Fitting a minibinder to a Bacillota toxin

An arginine stood on a loop at one end of this site, offering a binder both a positive charge and a long stem to lean on. Beside it ran strands bearing isoleucines, tyrosines and a valine. The target was the toxin component of a toxin-antitoxin system from Bacillota, possibly just one domain of it.

The target sequence: MYIETKKLADKLARNHGTRDPIRISDDLGYILINTPLSGIRGYYQYVRRCSIIYLDTELSDEERSFVCAHELGHSLLHKNLNRIFMDTRTHMVTSRYEIEADHFAVELIYSDDDLCEYTDCTFDTVARSLGISYSLAEYRMRSLRQ

The starting minibinder: DKDIEEEAEEALEALDELSDSDNADDLIEKLEDLEDEFGGSFRAFFEVARKIVEKNKDKLGSAEDLKEAVEEYIASFRGHLKIILANQ

Folding the sequences together gives this model.
Amino acid sequence: MYIETKKLADKLARNHGTRDPIRISDDLGYILINTPLSGIRGYYQYVRRCSIIYLDTELSDEERSFVCAHELGHSLLHKNLNRIFMDTRTHMVTSRYEIEADHFAVELIYSDDDLCEYTDCTFDTVARSLGISYSLAEYRMRSLRQ
Amino acid sequence: DKDIEEEAEEALEALDELSDSDNADDLIEKLEDLEDEFGGSFRAFFEVARKIVEKNKDKLGSAEDLKEAVEEYIASFRGHLKIILANQ
Repeated sequence: MYIETKKLADKLARNHGTRDPIRISDDLGYILINTPLSGIRGYYQYVRRCSIIYLDTELSDEERSFVCAHELGHSLLHKNLNRIFMDTRTHMVTSRYEIEADHFAVELIYSDDDLCEYTDCTFDTVARSLGISYSLAEYRMRSLRQ
Repeated sequence: DKDIEEEAEEALEALDELSDSDNADDLIEKLEDLEDEFGGSFRAFFEVARKIVEKNKDKLGSAEDLKEAVEEYIASFRGHLKIILANQ
């Protein structure tokens, strides 16, 4: 679980020749739908063997890429969790899965090579440069040494 | 508000009427027509349905298979529609 998100993201990028989550999703045969979602940024659905990612039309290009990567992370990391992780504390488990999807997203979009120039920067500088939260920047830079 | 709910019911009725299609190609053509007829978020209903049928085309050879596919999508879509309508 801990290392599998980065390994999965790196493998996916190698297999598809890109870190663009929209292109990867399309290559995987996902249905990508841009539609108004009324306060929800995106969501994932699986119907009749089709994987569907919905993306809100008001997202910026950067937000769209991140949300797409986040939903792709759910589809790849969490598809069998119902049988493995049945727990009465489902809210806390749900929060962990959202964190994992965010980790996958930032690991997919930004390669280790993309980030090597930031190794001497503060996490705040990384967060501002990449347009992500401080905690996510900290996570990604710490995973760089693995 | 309520106008959005009426459009949603019209879209769902249009999907339900597609169960009488002769084959997958006929169903796809009808869905393309509905994509042109409906706009905004309701267009997405028919676009998703069309793409699901396109992806499963080899397995939708009978009228019974087509009817099951439409009914399954309608049931799944009511959950998605609830999300769309929650922004009233």

Every structure here was computed, and the effects on binding, however believable, were never more than predictions. The binder met the target mainly through its third and fourth helices. Each mutant was built from, and compared with, the best design so far, which I call the reference.

We begin with E72→M. The binder's E72 lay against that arginine, target R48, and formed a salt bridge with it. Against the reference, the prediction was weaker binding. No reliable pose emerged, but methionine has no charge to pair with arginine, a likely cause.

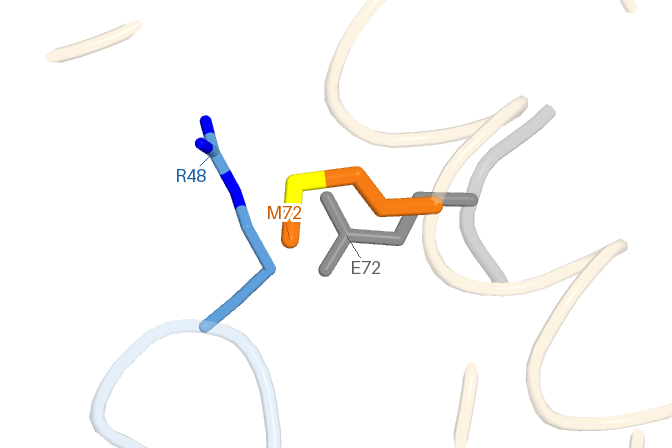
E72→M beside target R48, with the old side chain gray, the new one orange and the target blue. The close-ups each come from a single predicted structure, whose polar contacts are dashed; a bond that most other predictions lack is treated as absent in the text.

A69→F enlarged another binder residue resting on target R48. The sequence containing it was predicted to bind more loosely. Phenylalanine still touched the arginine, so perhaps its rigid ring fitted awkwardly there.

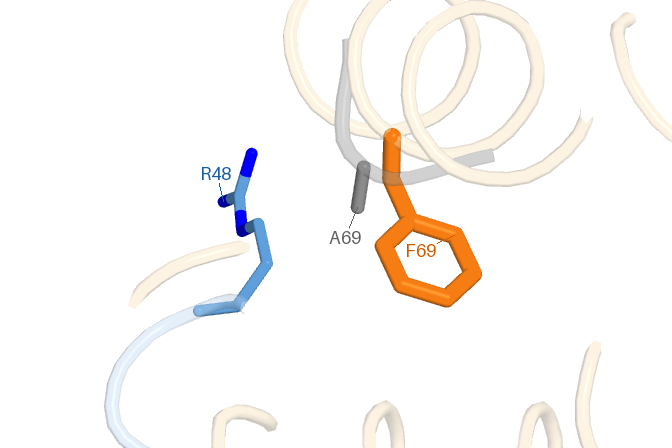
A69→F beside target R48.

V48→W + E72→Y + N87→H changed the binder's contacts with target I33, I52 and Y54, with R48, and with S38, respectively. In the model, this mutant seemed to bind far less strongly, and it had no trustworthy pose. Crowding by tryptophan and loss of the acid were both plausible causes.

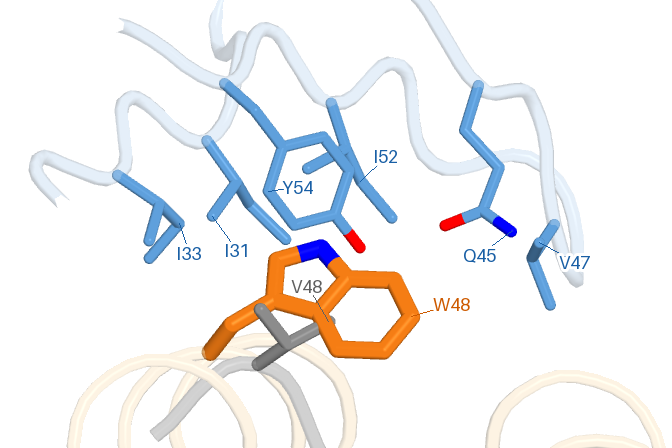
V48→W, laid onto the earlier pose, near target I33, I52 and Y54.

L31→F altered a residue in the binder's second helix with no steady target contact. The computed verdict was inconsequential. Phenylalanine stayed clear of the target too.

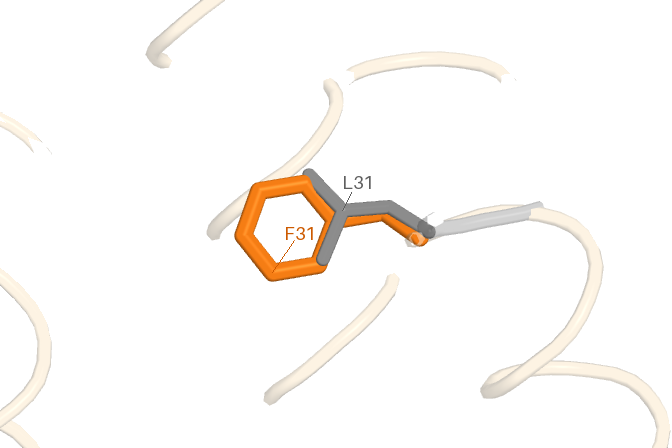
L31→F, with the old binder laid onto the new pose and no target residue nearby.

In E47→R + K51→Q + E72→A, the original residues had touched target I33, I31 and R48, respectively. Predicted binding was far weaker than the reference's, with no dependable pose. Again the acid was gone, though its companions could have shared the blame.

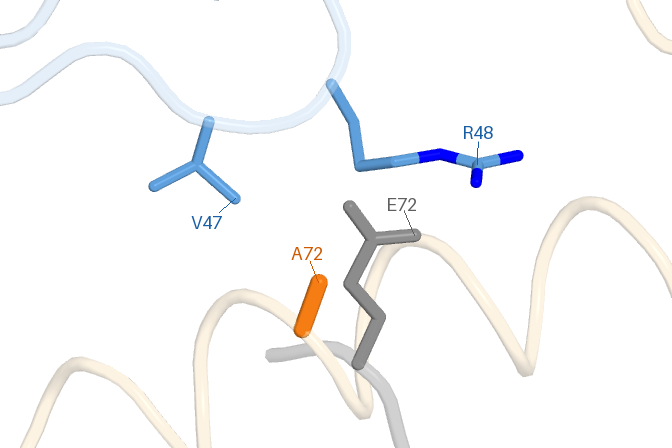
E72→A near target V47 and R48.

A69→E returned to the alanine on target R48. This sequence was expected to bind with about the same tightness. The glutamate formed its own salt bridge to R48, and binder S76 now touched that arginine. However, binder E72 stopped packing there, and hydrogen bonds from binder S76 to target Q45 and binder H80 to target Y43 disappeared. Gains and losses may have cancelled.

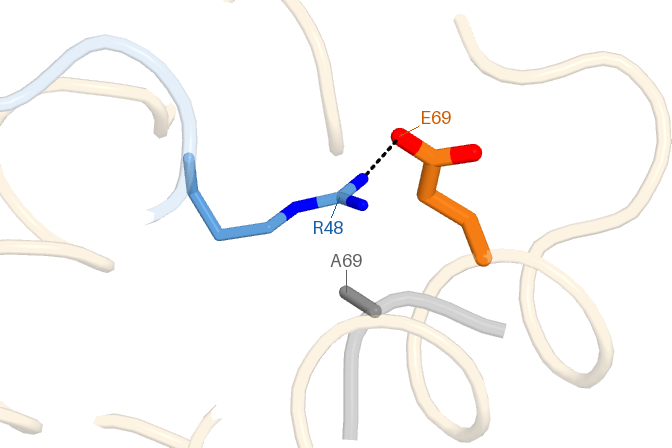
A69→E beside target R48, with the old binder laid onto the new pose.

A44→G removed a binder methyl group that sat against target T35. The mutant appeared, by computation, to bind more strongly, and it became the reference. Glycine only grazed target I33 and T35, while binder I52 gained contact with target I52. Losing the methyl may have let the helix settle closer to the strands.

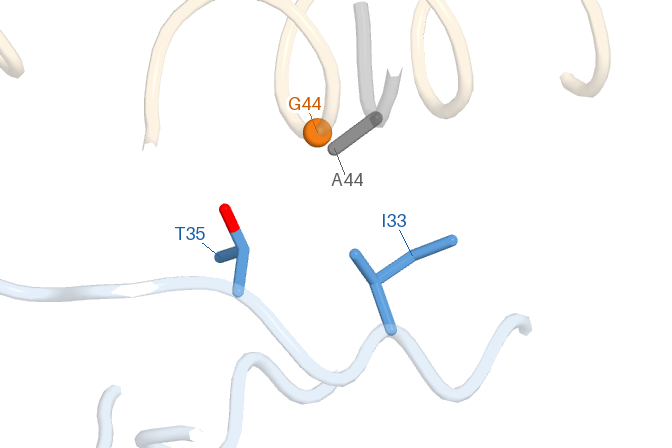
A44→G near target I33 and T35.

Next came S21→I + S41→E + I83→R. Binder S21 had no steady contact, S41 brushed target T35 and P36, and I83 leaned on target I40. The predicted effect was severely detrimental. Without a credible pose, contacts could not identify the culprit.

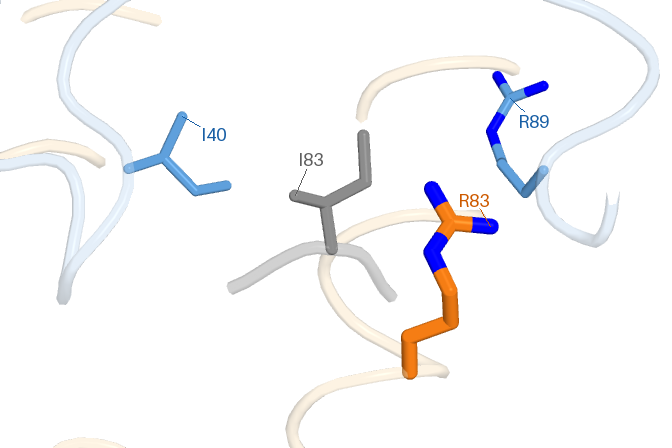
I83→R, laid onto the earlier pose, near target I40 and R89.

D33→A + V48→A + I52→V shortened binder side chains. D33 had no steady contact, V48 covered target I33, I52 and Y54, and binder I52 met target V47, C50 and I52. Modelled binding was far stronger, making this the reference. A48 kept the valine's partners, V52 kept C50 and I52, and A33 stayed off the target. Smaller hydrophobic groups may have allowed a snugger fit, but no replacement was tested alone.

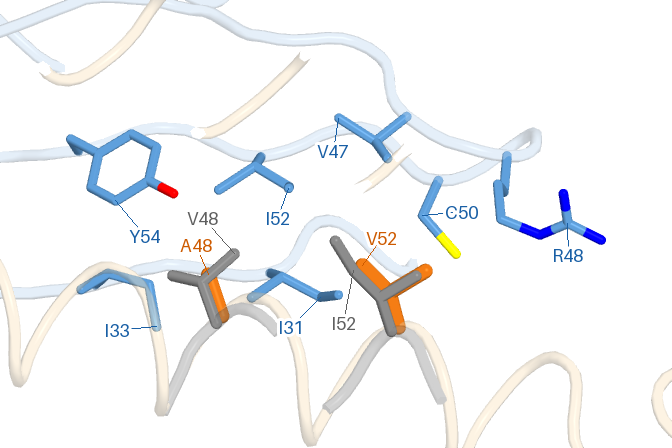
I52→V and V48→A facing target I33, V47, C50, I52 and Y54.

F45→I replaced a binder ring that just reached target Y54. The sequence containing it was predicted to bind more loosely. Isoleucine made no steady contact, and binder I84 lost target L37, although binder S41 gained a hydrogen bond to the backbone of target P36. A side chain branching so near its backbone may have shifted the helices.

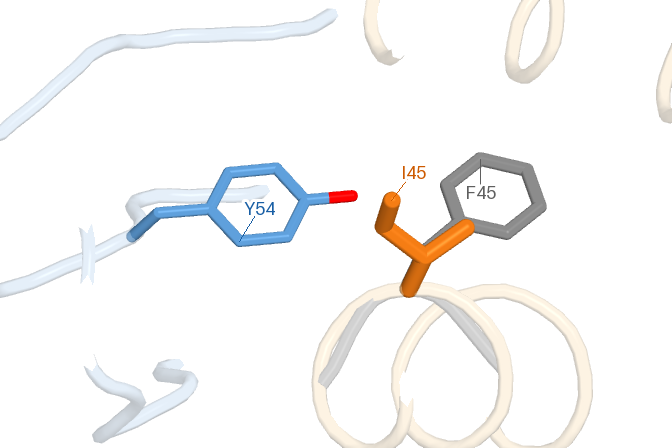
F45→I near target Y54.

Y73→F + S76→H + I83→R all fell in the binder's fourth helix. Y73 touched target V47 and R48, S76 hydrogen-bonded to Q45 and touched V47, and I83 lay on I40 and Y43. This mutant seemed to bind about as strongly in the model. F73 kept only V47, H76 packed against Q45 and V47 without the hydrogen bonding, and R83 kept the isoleucine's partners. Binder I84 lost target L37. Apparently the remaining packing sufficed.

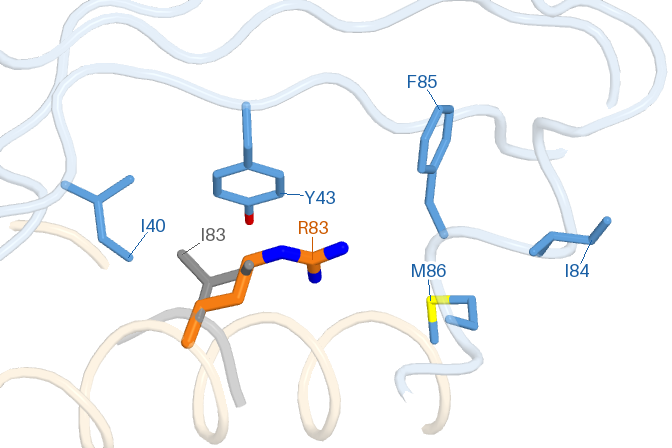
I83→R near target I40 and Y43.

S76→H + G79→A + I83→R repeated those serine and isoleucine replacements and altered a glycine with no steady contact. The computed verdict was strongly detrimental. H76 touched target Q45 and hydrogen-bonded to Y43, while R83 scarcely reached I40 and Y43. Binder H80 lost target Y54, though binder V52 gained target V47. Comparison with the previous mutant cast suspicion on G79→A, but the alanine made no steady contact, and position 73 differed too.

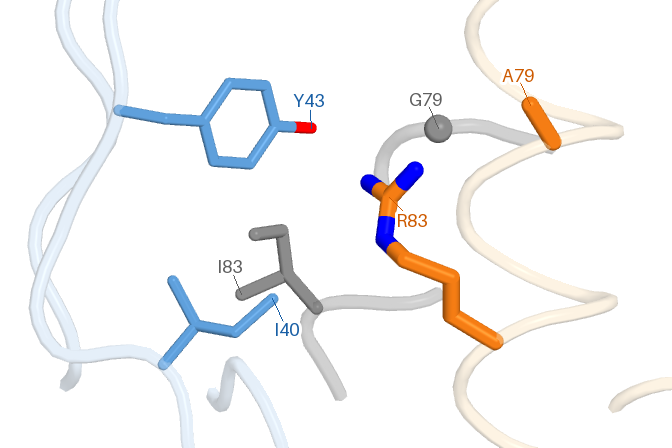
I83→R and G79→A near target I40 and Y43, with the old binder laid onto the new pose.

I83→R was then tried alone, replacing the isoleucine on target I40 and Y43. Predicted binding was equivalent to the reference's. Arginine kept only Y43, its long stem perhaps standing in for isoleucine. So this replacement alone probably did not explain the earlier large losses.

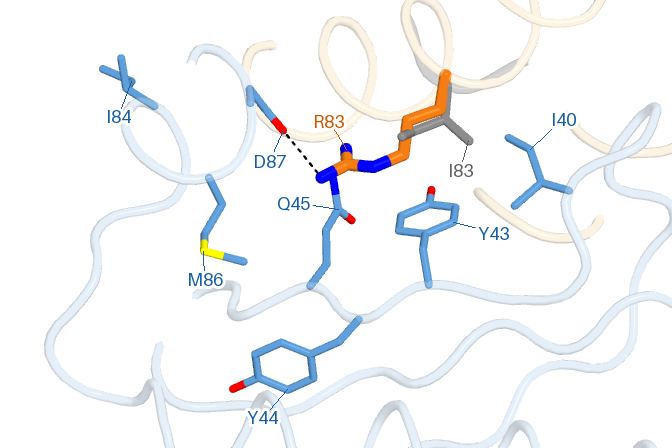
I83→R near target I40, Y43 and Q45.

In R43→M + E72→L + A86→R, the binder's original R43 skimmed target N34 and T35, E72 paired with R48, and A86 had no steady contact. This sequence was expected to bind far more loosely. M43 lost touch, R86 grazed target I40, and L72 packed on R48 without a salt bridge. That suggested packing could not substitute for charge, although the other replacements clouded the inference.

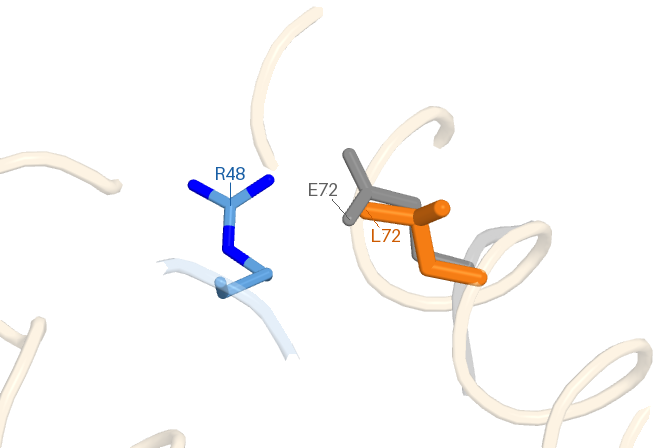
E72→L beside target R48.

Y73→F by itself removed the hydroxyl from the binder ring touching target V47 and R48. By prediction, it bound about as strongly as the reference. The ring kept V47, and binder E72 gained a hydrogen bond to the R48 backbone. Binder S76 lost its side-chain hydrogen bond to target Q45, and binder K59 was no longer near the like-charged target R49. The hydroxyl seemed dispensable.

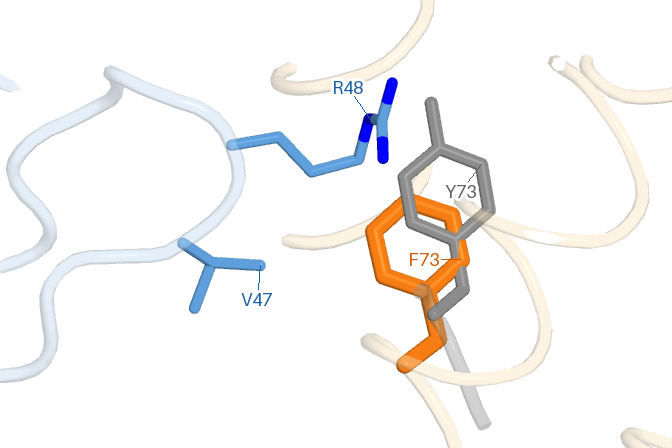
Y73→F near target V47 and R48.

E47→K reversed the charge of a binder residue lying on target I33. The modelled effect was inconsequential. Lysine kept that contact, and binder K51 joined it. An isoleucine presumably cared more about the carbon stem than the charged tip.

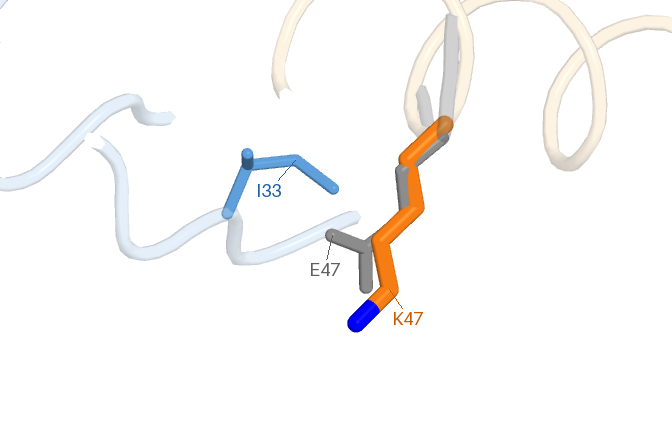
E47→K beside target I33.

E5→K reversed a charge in the binder's first helix, with no steady target contact. Predicted binding was equivalent to the reference's. Lysine likewise stayed outside the interface.

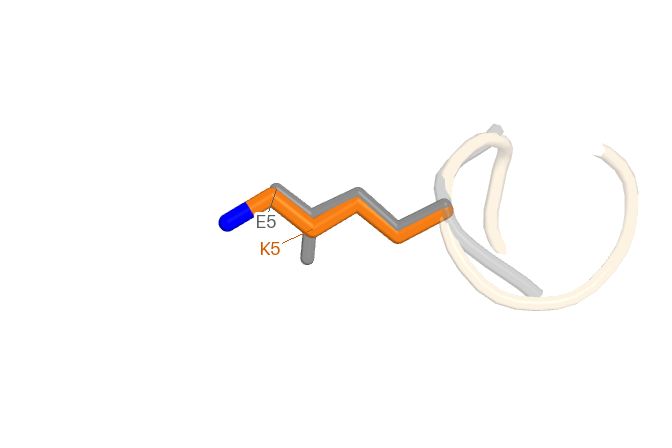
E5→K, with no target residue close enough to draw.

F45→Q + E72→D + S76→A replaced the binder's ring near target Y54, its acid on R48, and its serine on Q45 and V47. The sequence was predicted to bind with essentially unchanged tightness. The new glutamine brushed target T35, Y43 and Y54. Aspartate kept the salt bridge, and alanine kept V47 and the backbone hydrogen bond to target Q45. Binder I84 gained target S38, while binder G40 lost its hydrogen bond to T35 and H80 lost Y54. Keeping an acid at position 72 plausibly preserved the fit.

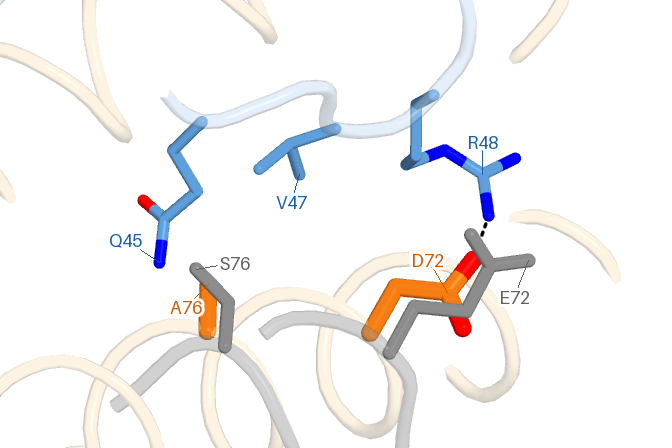
S76→A and E72→D near target Q45, V47 and R48.

The best design overall carried D33→A + A44→G + V48→A + I52→V. It was predicted to bind far more strongly than the start, with a confidently modelled interface.

Its sequence: DKDIEEEAEEALEALDELSDSDNADDLIEKLEALEDEFGGSFRGFFEAARKVVEKNKDKLGSAEDLKEAVEEYIASFRGHLKIILANQ

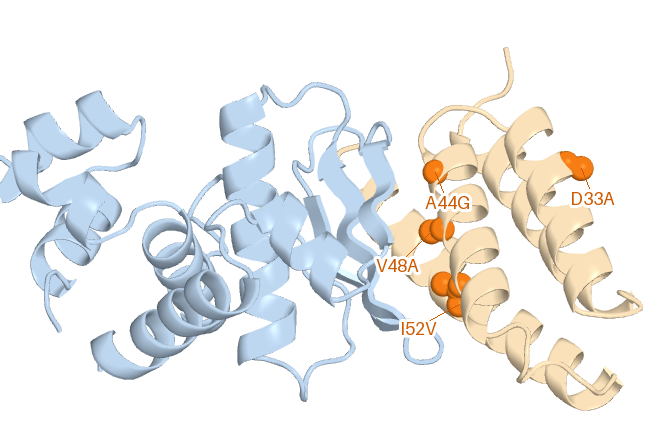
The final complex, with the target pale blue, the binder pale orange and the changed side chains as orange spheres.

So what did this target want? The predictions favored an acid at binder position 72, facing target R48. Glutamate or aspartate served, and every mutant with an uncharged residue there fared worse. They also favored small residues along the third helix: glycine at 44 near target T35, and, as a jointly tested set with A33, alanine at 48 and valine at 52 over the hydrophobic strands.

The fourth helix completed the modelled interface, with a ring at 73 on target V47, position 76 on Q45, H80 on Y43 and Y54, and I83, I84 and N87 along the loop from L37 to I40. Binder positions 47, 76 and 83 tolerated quite different side chains. The predictions argued against phenylalanine at 69 and isoleucine at 45 and, less certainly because they came in combinations, against tryptophan at 48 and alanine at 79.